# A helical minibinder against a Bacillota cupin

The target is a cupin type-2 domain-containing protein from Bacillota: MAFIEPNPIQATNKADGNGTITIVKLLTPAELDGKCDMYAKVIIPPLCSIGVHEHHGNTETYHILSGTALYNDNGQEVTIGAGTTTFCPDGEKHGIANPSKTEDLVFMALIIKK

The starting design is a minibinder of 89 residues: GRRRSAAARRALRRITRALLRGDEDRALALLVEFDERHGRVSAEEWAEIREAAYESDSPPIHYAYLRINWRLQPAREAKARARGLKRSF

Folding the sequences together gives this model.
């Protein structure tokens, strides 16, 4: 089977963040094949966020598709936009927030197992 | 919601007021106190605080609202660590 149905789920207060976000899972555990924990498109509505969280046994990459993100890199805040790729190594912490009142923040998320 | 005591509801209004004034340090201290006295702020209660920040139509308040959640977990950990370290061995 070449085509996989996206599986949207909602998460409220993800990692002690703000509001409800949508995580559109693009691969099931079968296709992830024990190599990755997640490949998803994430939609963060205005003034919503994912809290700062630490990775254990994996790494996480975000690639911003649209909108503006306030990104937390181990406590240091930076504003990033479309085309930016972030990488959070195993054992480090990150979080991401949408400071816009009007536009969604959309990014791809990839979690690779170590 | 309706399960909260009058004291807890008043504490939530104090937290919201501190954020709307841009006083992040006070809002953070009140949130840590809320944990101890009333438990964690619920998802619905956070939504009410978000709505107040949204209605303020103030970018500095929007950033403060987003930042406060990020500050809360470290503050909880620091409080727990300080209690452990006060045993002094």
């Amino acid at each position: 089977m070449a085509f996989i149905e996206p599986n949207p789920i909602q998460a409220t207060n993800k990692a002690d963040g703000n509001g409800t976000i949508t995580i559109v899972k693009l691969l099931t555990p079968a296709e992830l094949d024990g190599k990755c924990d997640m490949y998803a498109k994430v939609i963060i509505p205005p003034l919503c966020s994912i809290g700062v969280h630490e990775h254990h046994g994996n790494t996480e990459t975000y690639h911003i598709l649209s909108g503006t993100a306030l990104y937390n890199d181990n406590g240091q805040e930076v504003t990033i936009g479309a085309g930016t790729t972030t990488f959070c190594p195993d054992g480090e912490k990150h979080g991401i927030a949408n400071p816009s009142k009007t536009e969604d923040l959309v990014f791809m998320a990839l979690i690779i197992k170590k | 919601g309706r399960r909260r005591s009058a004291a807890a509801r008043r504490a939530l209004r104090r937290i919201t007021r501190a954020l709307l004034r841009g006083d992040e340090d006070r809002a953070l201290a009140l949130l840590v106190e809320f944990d101890e006295r009333h438990g964690r702020v619920s998802a619905e209660e956070w939504a009410e605080i978000r709505e107040a920040a949204y209605e303020s139509d103030s970018p500095p308040i929007h950033y403060a609202y987003l930042r406060i959640n990020w500050r809360l977990q470290p503050a909880r950990e620091a409080k727990a660590r300080a209690r452990g370290l006060k045993r002094s061995f």

The site combines the target's strands, including Leu47 to Ile50, Leu70 to Asn72, Glu77 and Gly95 to Asn98, with loops carrying Ala15 to Gly19, Gly51, Val52, Pro99 and Lys101. The binder meets it mainly with helices 3 and 4. All structures and effects on binding described here are computed predictions, with no laboratory measurement behind them. Each step mutates the incumbent, the best design so far, and is compared with it.

## Helix 4 and its neighbours on helix 3

Step 1, R67A, ranks far lower than the starting design. Binder Arg67, on helix 4, lies against target Glu77 and forms a salt bridge with it. Alanine has neither the reach nor the charge to do so, which probably explains why the variant cannot be placed reliably on the target.

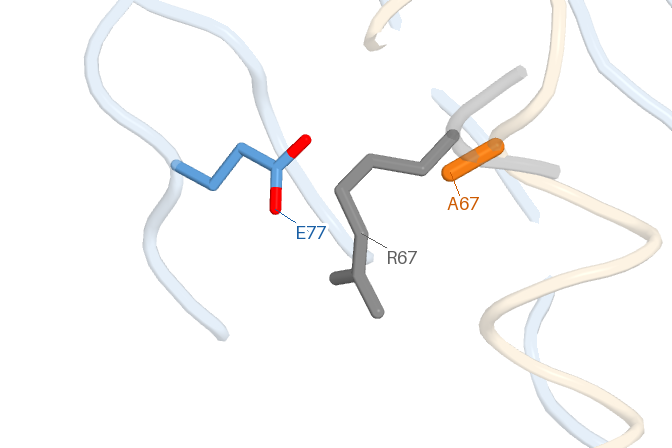
R67A beside target Glu77, with the old side chain in gray, the new one in orange and the target in blue. Dashes in these pictures mark polar contacts in a single prediction; a bond that most other predictions lack is treated as absent in the text.

Step 2, E77D, is predicted to weaken binding greatly. This is the binder's own Glu77, on helix 4, and it has no persistent partner in the starting complex. Shortening it by a methylene keeps the charge yet leaves the binding mode uncertain, a result the starting contacts do not explain.

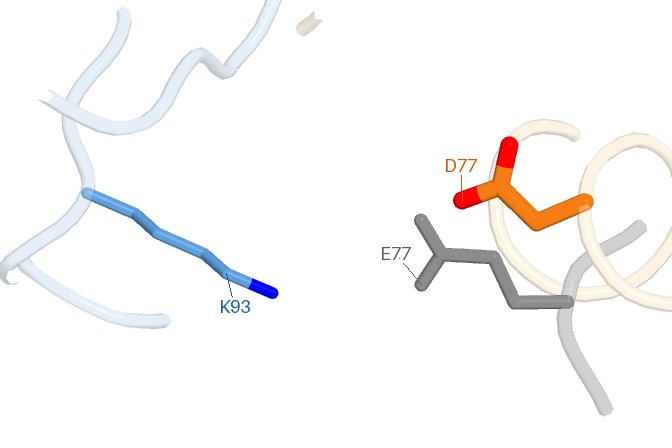
The binder's E77D mutation, shown with target Lys93.

Step 3, A43S/R67E, is far inferior by the score. Binder Ala43, on helix 3, only grazes target Asn13, while the mutation at 67 puts a carboxylate where it would face target Glu77. No dependable complex emerges. Charge repulsion is a plausible cause, though the serine's share cannot be separated.

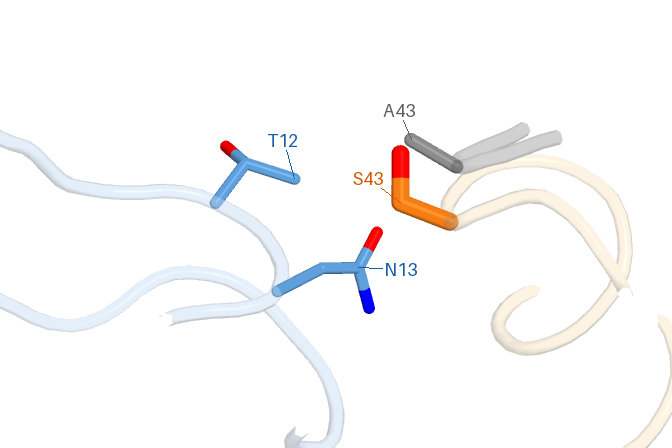
A43S near target Thr12 and Asn13, with the variant superimposed on the earlier design's pose.

Step 4, N69T, ranks about level with the incumbent. Binder Asn69, on helix 4, touches target Asn18 and hydrogen bonds to it; threonine keeps the contact without the bond. Binder Trp46 now reaches target Asn18 and binder Trp70 reaches target Tyr71, perhaps in compensation. The asparagine stays.

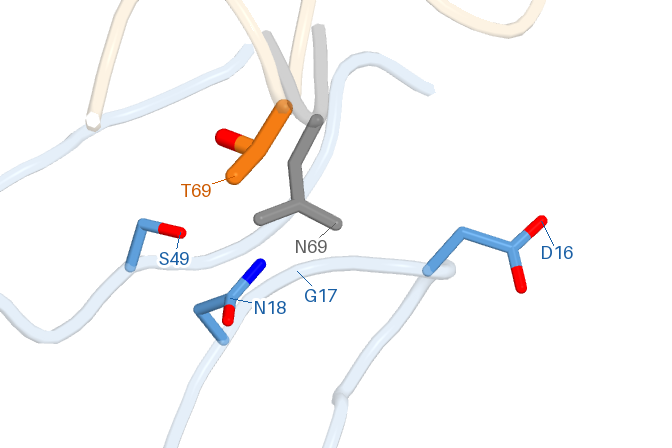
N69T among target Asp16, Gly17, Asn18 and Ser49.

In step 5, R50D/R67F, the predicted effect is strongly negative. In the incumbent, Arg50 of helix 3 rests on target Cys48 and Arg67 pairs with target Glu77; with both replaced, the binder has no clear placement. Phenylalanine offers bulk but cannot form an ion pair, which fits the earlier losses at 67, although the charge reversal at 50 may also hurt.

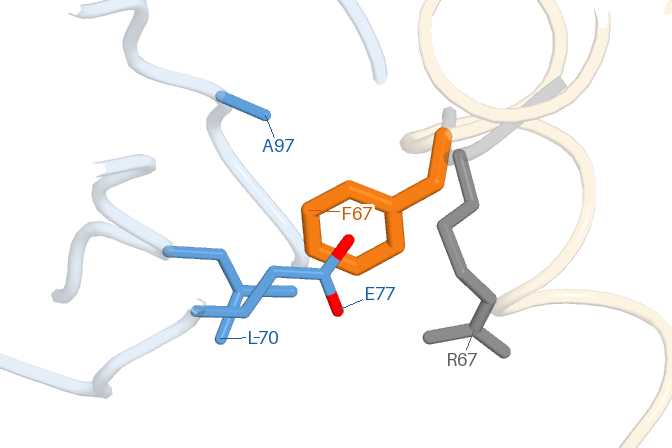
R67F with target Leu70, Glu77 and Ala97.

## The tail, the target's Asp16 loop and the adjoining strands

Step 6, R87Y, ranks higher and becomes the incumbent. Arg87, in the binder's C-terminal tail, has no lasting contact, whereas tyrosine hydrogen bonds to target Asp16. Binder Arg40 also gains a salt bridge to that aspartate, and binder Gln73 settles against target Val52 and bonds to its backbone. The benefit may therefore come from a better seating of this whole edge of the interface.

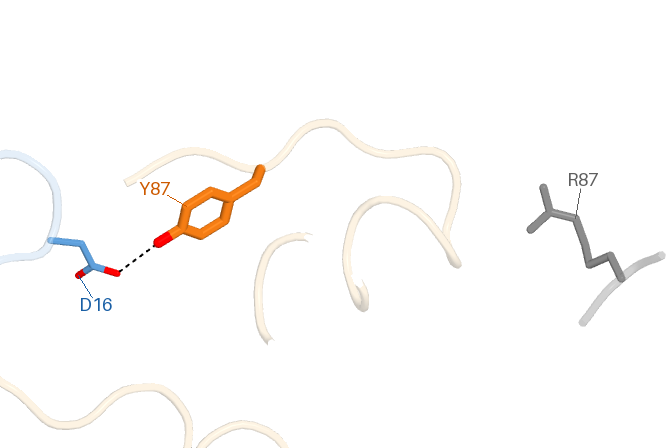
R87Y and target Asp16, with the old binder superimposed on the new pose.

Step 7, W70S, is predicted to weaken binding severely. From helix 4, binder Trp70 spreads across target Gly51, Val52, Leu70, Asn72, Glu77, Gly95, Ile96 and Ala97, and hydrogen bonds to the backbone of target Ile50. Glycines leave room for a flat ring to approach the main chain closely. Serine could fill little of that space, and the variant finds no convincing position.

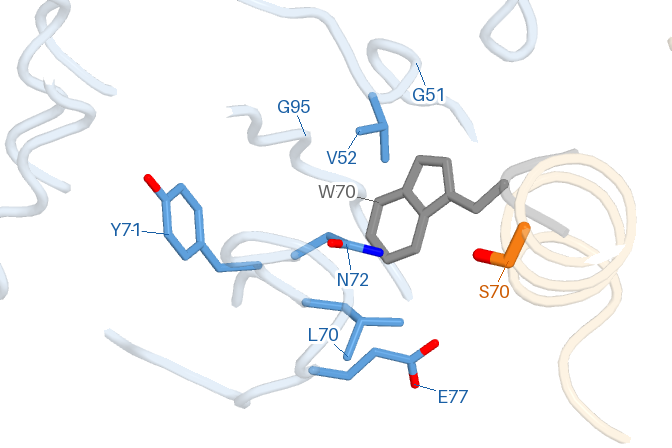
W70S overlaid on the earlier design's pose, with target Gly51, Val52, Leu70, Tyr71, Asn72, Glu77 and Gly95.

For step 8, R76Y, the predicted effect is roughly neutral. Binder Arg76, on helix 4, forms a salt bridge with target Asp16, which the tyrosine merely brushes. Binder Tyr87 now leans on the same aspartate as well as bonding to it. The ion pair seems dispensable, but the mutation brings no gain and is not kept.

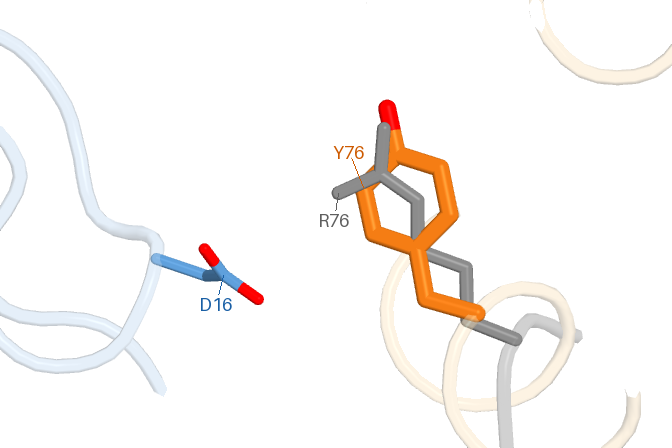
R76Y beside target Asp16.

Step 9, N69Y/W70L, ranks far lower. It puts a large ring in place of the binder asparagine that bonds to target Asn18, and takes the indole off the target's strands. The complex is no longer predicted with confidence. Leucine is hydrophobic but has no flat face or side-chain donor, so step 7 makes it a likely contributor, without clearing the tyrosine.

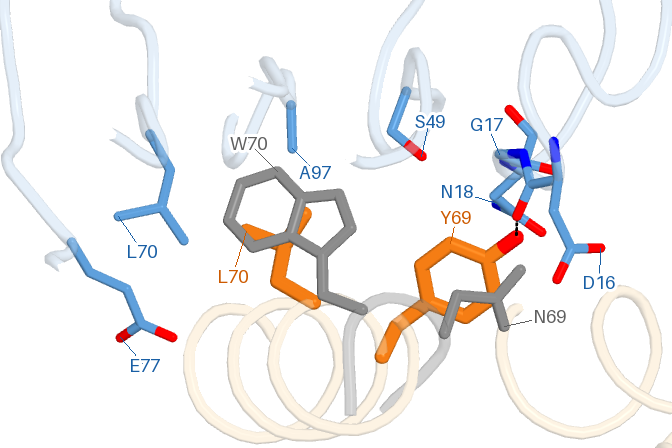
N69Y/W70L with target Asp16, Gly17, Asn18, Ser49, Leu70, Glu77 and Ala97.

Step 10, Y65R/Y87F, is far inferior by the score. The incumbent's Tyr65, on helix 4, lies against target Asn18 and hydrogen bonds to it, while its Tyr87 bonds to target Asp16. The variant trades the first ring for a flexible cation and strips the hydroxyl from the second, and its docking becomes unreliable. Either mutation, or both, could be responsible.

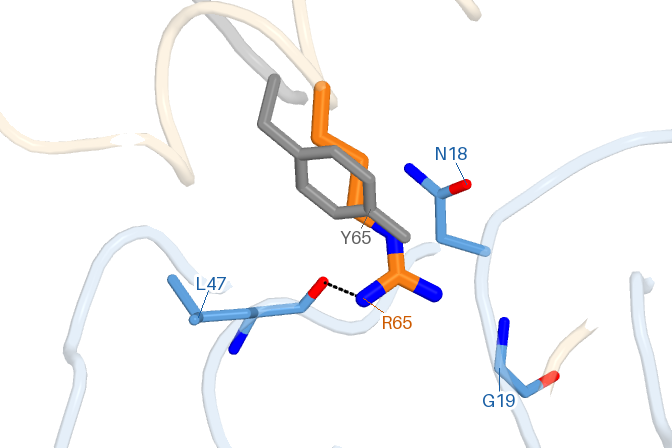
Y65R near target Asn18, Gly19 and Leu47.

Step 11, Y87L, is predicted to weaken binding. Leucine cannot hydrogen bond to target Asp16 and finds no other regular partner. Binder Gln73 also lets go of target Val52, and binder Phe89 leaves target Ala15. This partly reverses step 6 and suggests that the tyrosine helps position other binder residues along this edge.

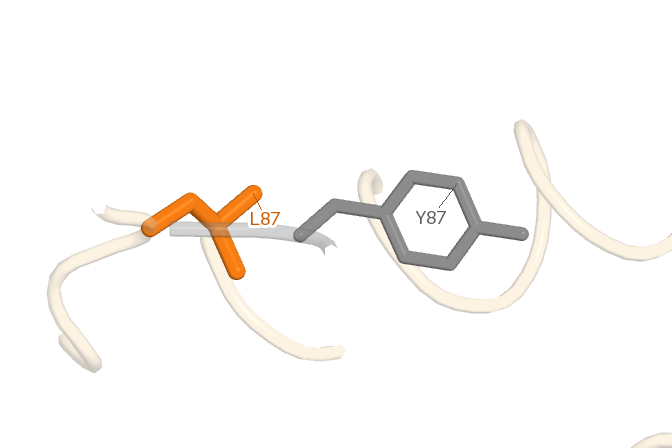
Y87L, with the old binder overlaid on the new pose and no target residue near enough to draw.

## Around target Asn18

In step 12, Y65F, the predicted effect is strongly positive, and the mutation joins R87Y in the incumbent. The ring still rests on target Asn18, but without its hydrogen bond. Binder Asn69 also gives up its bond to Asn18 and gains contact with target Gly17, and the salt bridge from binder Arg67 to target Glu77 drops out. These mostly lost contacts do not readily explain the gain; perhaps the ring sits more comfortably without a hydroxyl to accommodate.

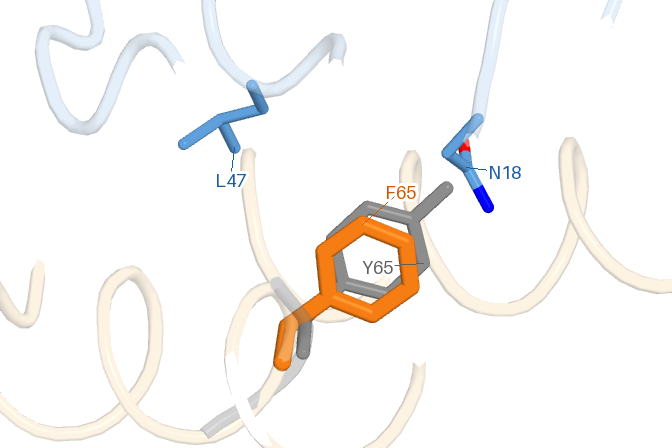
Y65F with target Asn18 and Leu47.

Step 13, F65S, ranks far lower than the new incumbent. Serine fails to keep the contact that binder Phe65 makes with target Asn18. Taken with the tyrosine comparison, this suggests that the position needs the ring's packing surface and has little use for a hydroxyl, even though its partner is polar.

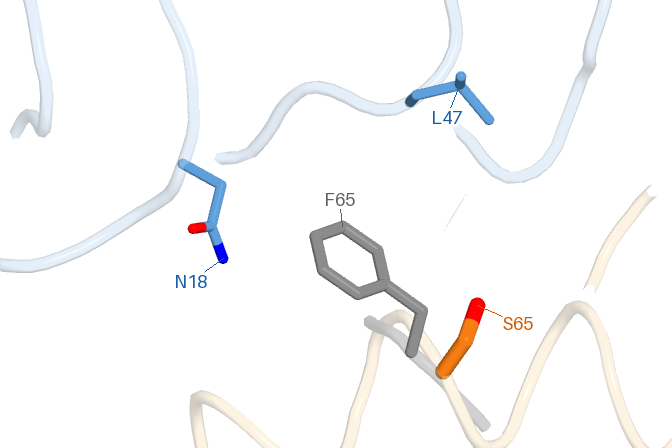
F65S with target Asn18 and Leu47.

## The far end of helix 4 and the tail

Step 14, A78R, is about equal by the score and is not carried forward. Neither side chain at this helix 4 position engages the target consistently. Target Asp16 loses its salt bridge to binder Arg76, its hydrogen bond to binder Tyr87 and its contact with binder Phe89. Since the ranking hardly moves, that hydrogen bond is unlikely to be the tyrosine's whole contribution.

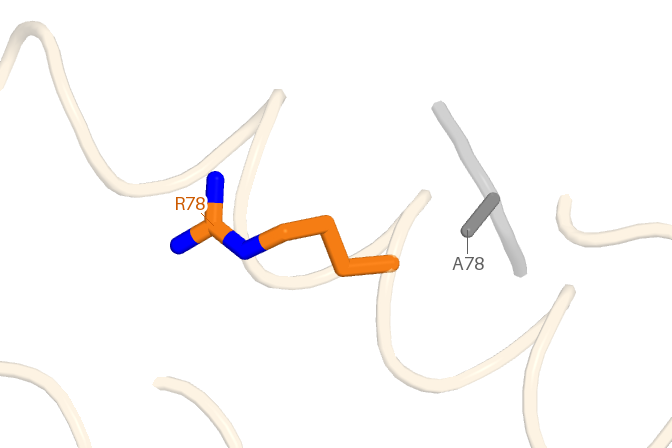
A78R, with the old binder superimposed on the new pose and no target residue within drawing range.

Step 15, F89N, leaves predicted binding essentially unchanged. The binder's terminal Phe89 lies over target Ala15, Asp16 and His53. Asparagine keeps contact with Ala15 and Asp16, drops His53, and hydrogen bonds to the target backbone at Ala15 and Val52. It looks like an even exchange of packing for polar bonds, and the incumbent keeps phenylalanine.

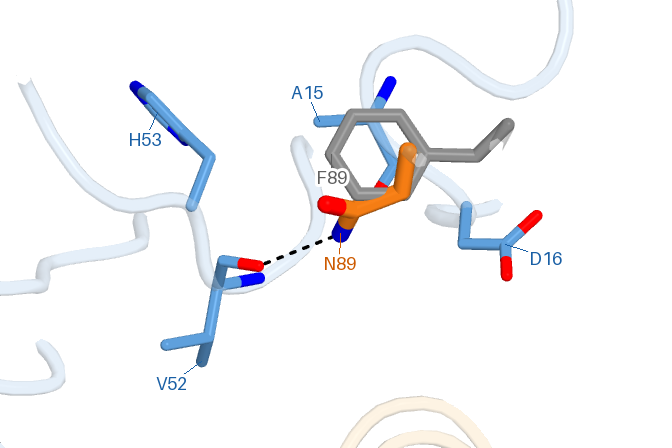
F89N among target Ala15, Asp16, Val52 and His53.

## Helix 4 on the strands, and positions away from the site

Step 16, L66H, ranks far lower. Binder Leu66 sits on a nonpolar patch formed by target Leu47, Ala97 and Pro99. Histidine keeps those neighbours, adds target Cys48 and Asn98, and even hydrogen bonds to the Asn98 backbone. Touching more of the target does not help here, probably because burying a polar imidazole costs more in lost hydration than the bond repays.

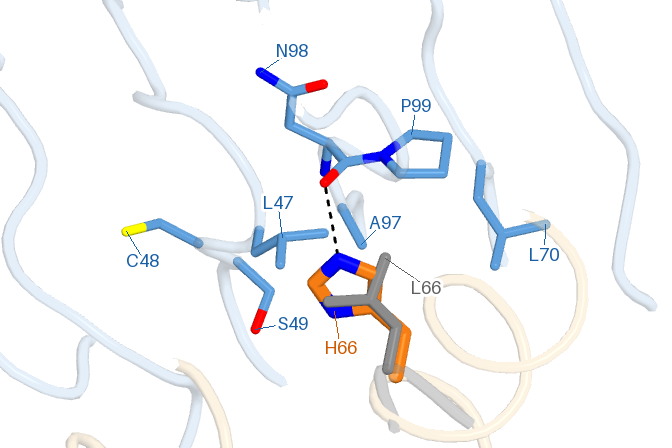
L66H with target Leu47, Cys48, Ser49, Leu70, Ala97, Asn98 and Pro99.

Step 17, T16I/A75V, is superior by the score, and both mutations enter the incumbent. Binder positions 16, on helix 1, and 75, on helix 4, make no sustained target contact before or after. Elsewhere, binder Trp46 comes against target Asn18, and binder Arg67 recovers its salt bridge to target Glu77. The more hydrophobic side chains may adjust the binder's own packing, but neither can be credited alone.

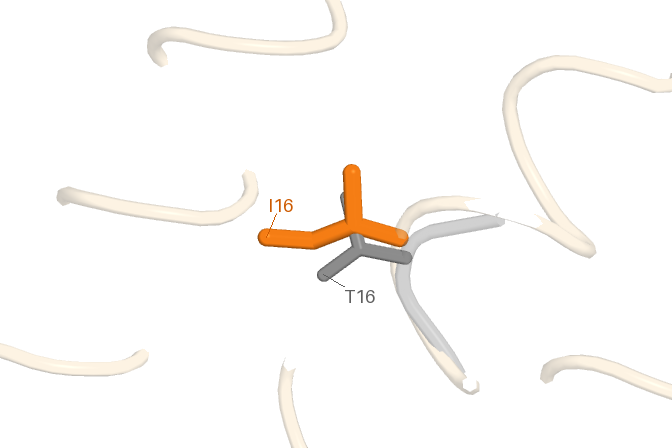
T16I, with no target residue close enough to show.

Step 18, F65L/N69H, is predicted to weaken binding sharply. Where binder Phe65 rests on target Asn18, leucine only skims Asn18 and Leu47. Binder Asn69 touches target Gly17 and bonds to target Ser49; histidine instead bonds to the target backbone at Asp16 and Gly17 and lies against Gly17 and Asn18. The contacts gained in step 17 disappear. Losing the ring at 65 would fit step 13, but the bulkier histidine may share the blame.

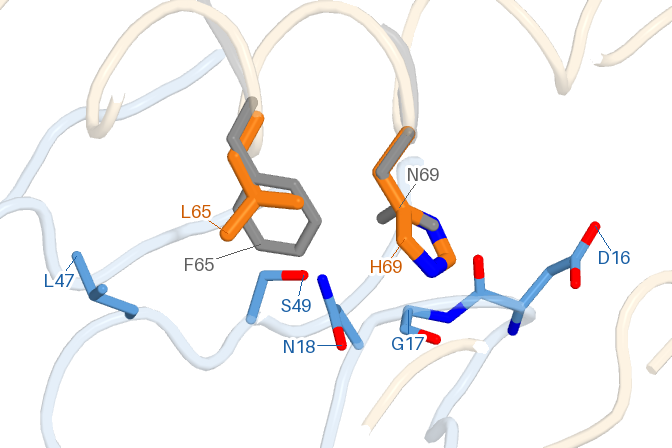
F65L/N69H with target Asp16, Gly17, Asn18, Leu47 and Ser49.

Step 19, Y63R, ranks about the same as the incumbent. Binder Tyr63, on helix 4, covers target Leu70 and Pro99. Arginine keeps the proline contact, leaves the leucine and hydrogen bonds to target Thr79. Its long stem and polar tip apparently make up for the ring, but the mutation is not retained.

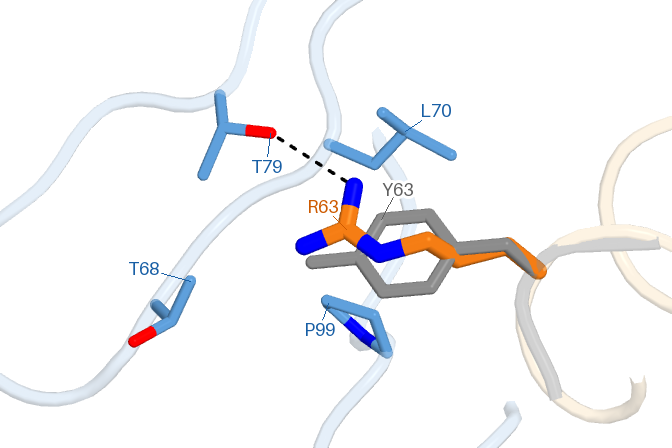
Y63R with target Thr68, Leu70, Thr79 and Pro99.

## The whole interface

The best design is the incumbent from step 17. It carries T16I/Y65F/A75V/R87Y, ranks far higher than the start and has a confidently predicted interface.

Its sequence is: GRRRSAAARRALRRIIRALLRGDEDRALALLVEFDERHGRVSAEEWAEIREAAYESDSPPIHYAFLRINWRLQPVREAKARARGLKYSF

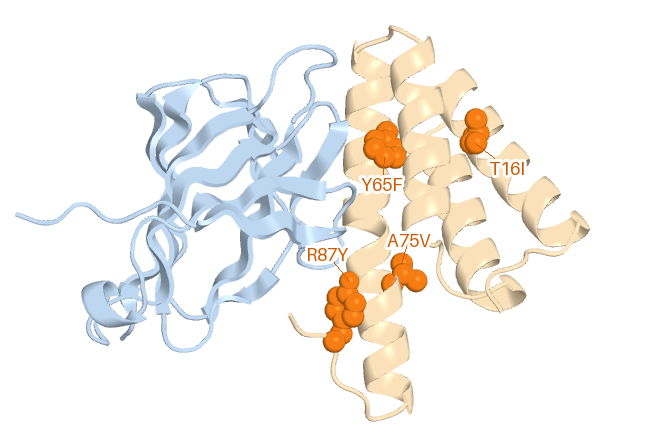
The whole final complex, with the target in pale blue, the binder in pale orange and the side chains that differ from the start as orange spheres.

The predictions favor a binder whose helix 4 presents Phe65, Leu66, Arg67 and Trp70. Position 70 appears to need a broad ring with a donor for the target backbone, and 66 a nonpolar side chain for the patch at target Leu47, Ala97 and Pro99. Position 65 does best with an unsubstituted phenyl ring against target Asn18. Position 67 prefers a long, positive side chain facing target Glu77, although the salt bridge is not present in every high-ranking model. The binder's own Glu77 is also worth keeping: in the best design it pairs with target Lys93, which aspartate may be too short to reach.

At the edges, tyrosine is favored over arginine or leucine at binder position 87, near target Asp16. Binder Tyr54, Asp57 and His62 gather around target Lys101, but no step tests them. Ile16 and Val75 are favored as a pair, apparently indirectly, while Y63R, N69T, R76Y, A78R and F89N are each tolerated without clear benefit.

The predictions argue against shrinking binder positions 65, 67, 70 or 77, and against putting a polar ring at 66. They also caution against adding hydrogen bonds for their own sake: at 65 and 66, the nonpolar side chain that makes no such bond ranks far higher than the polar alternative that does.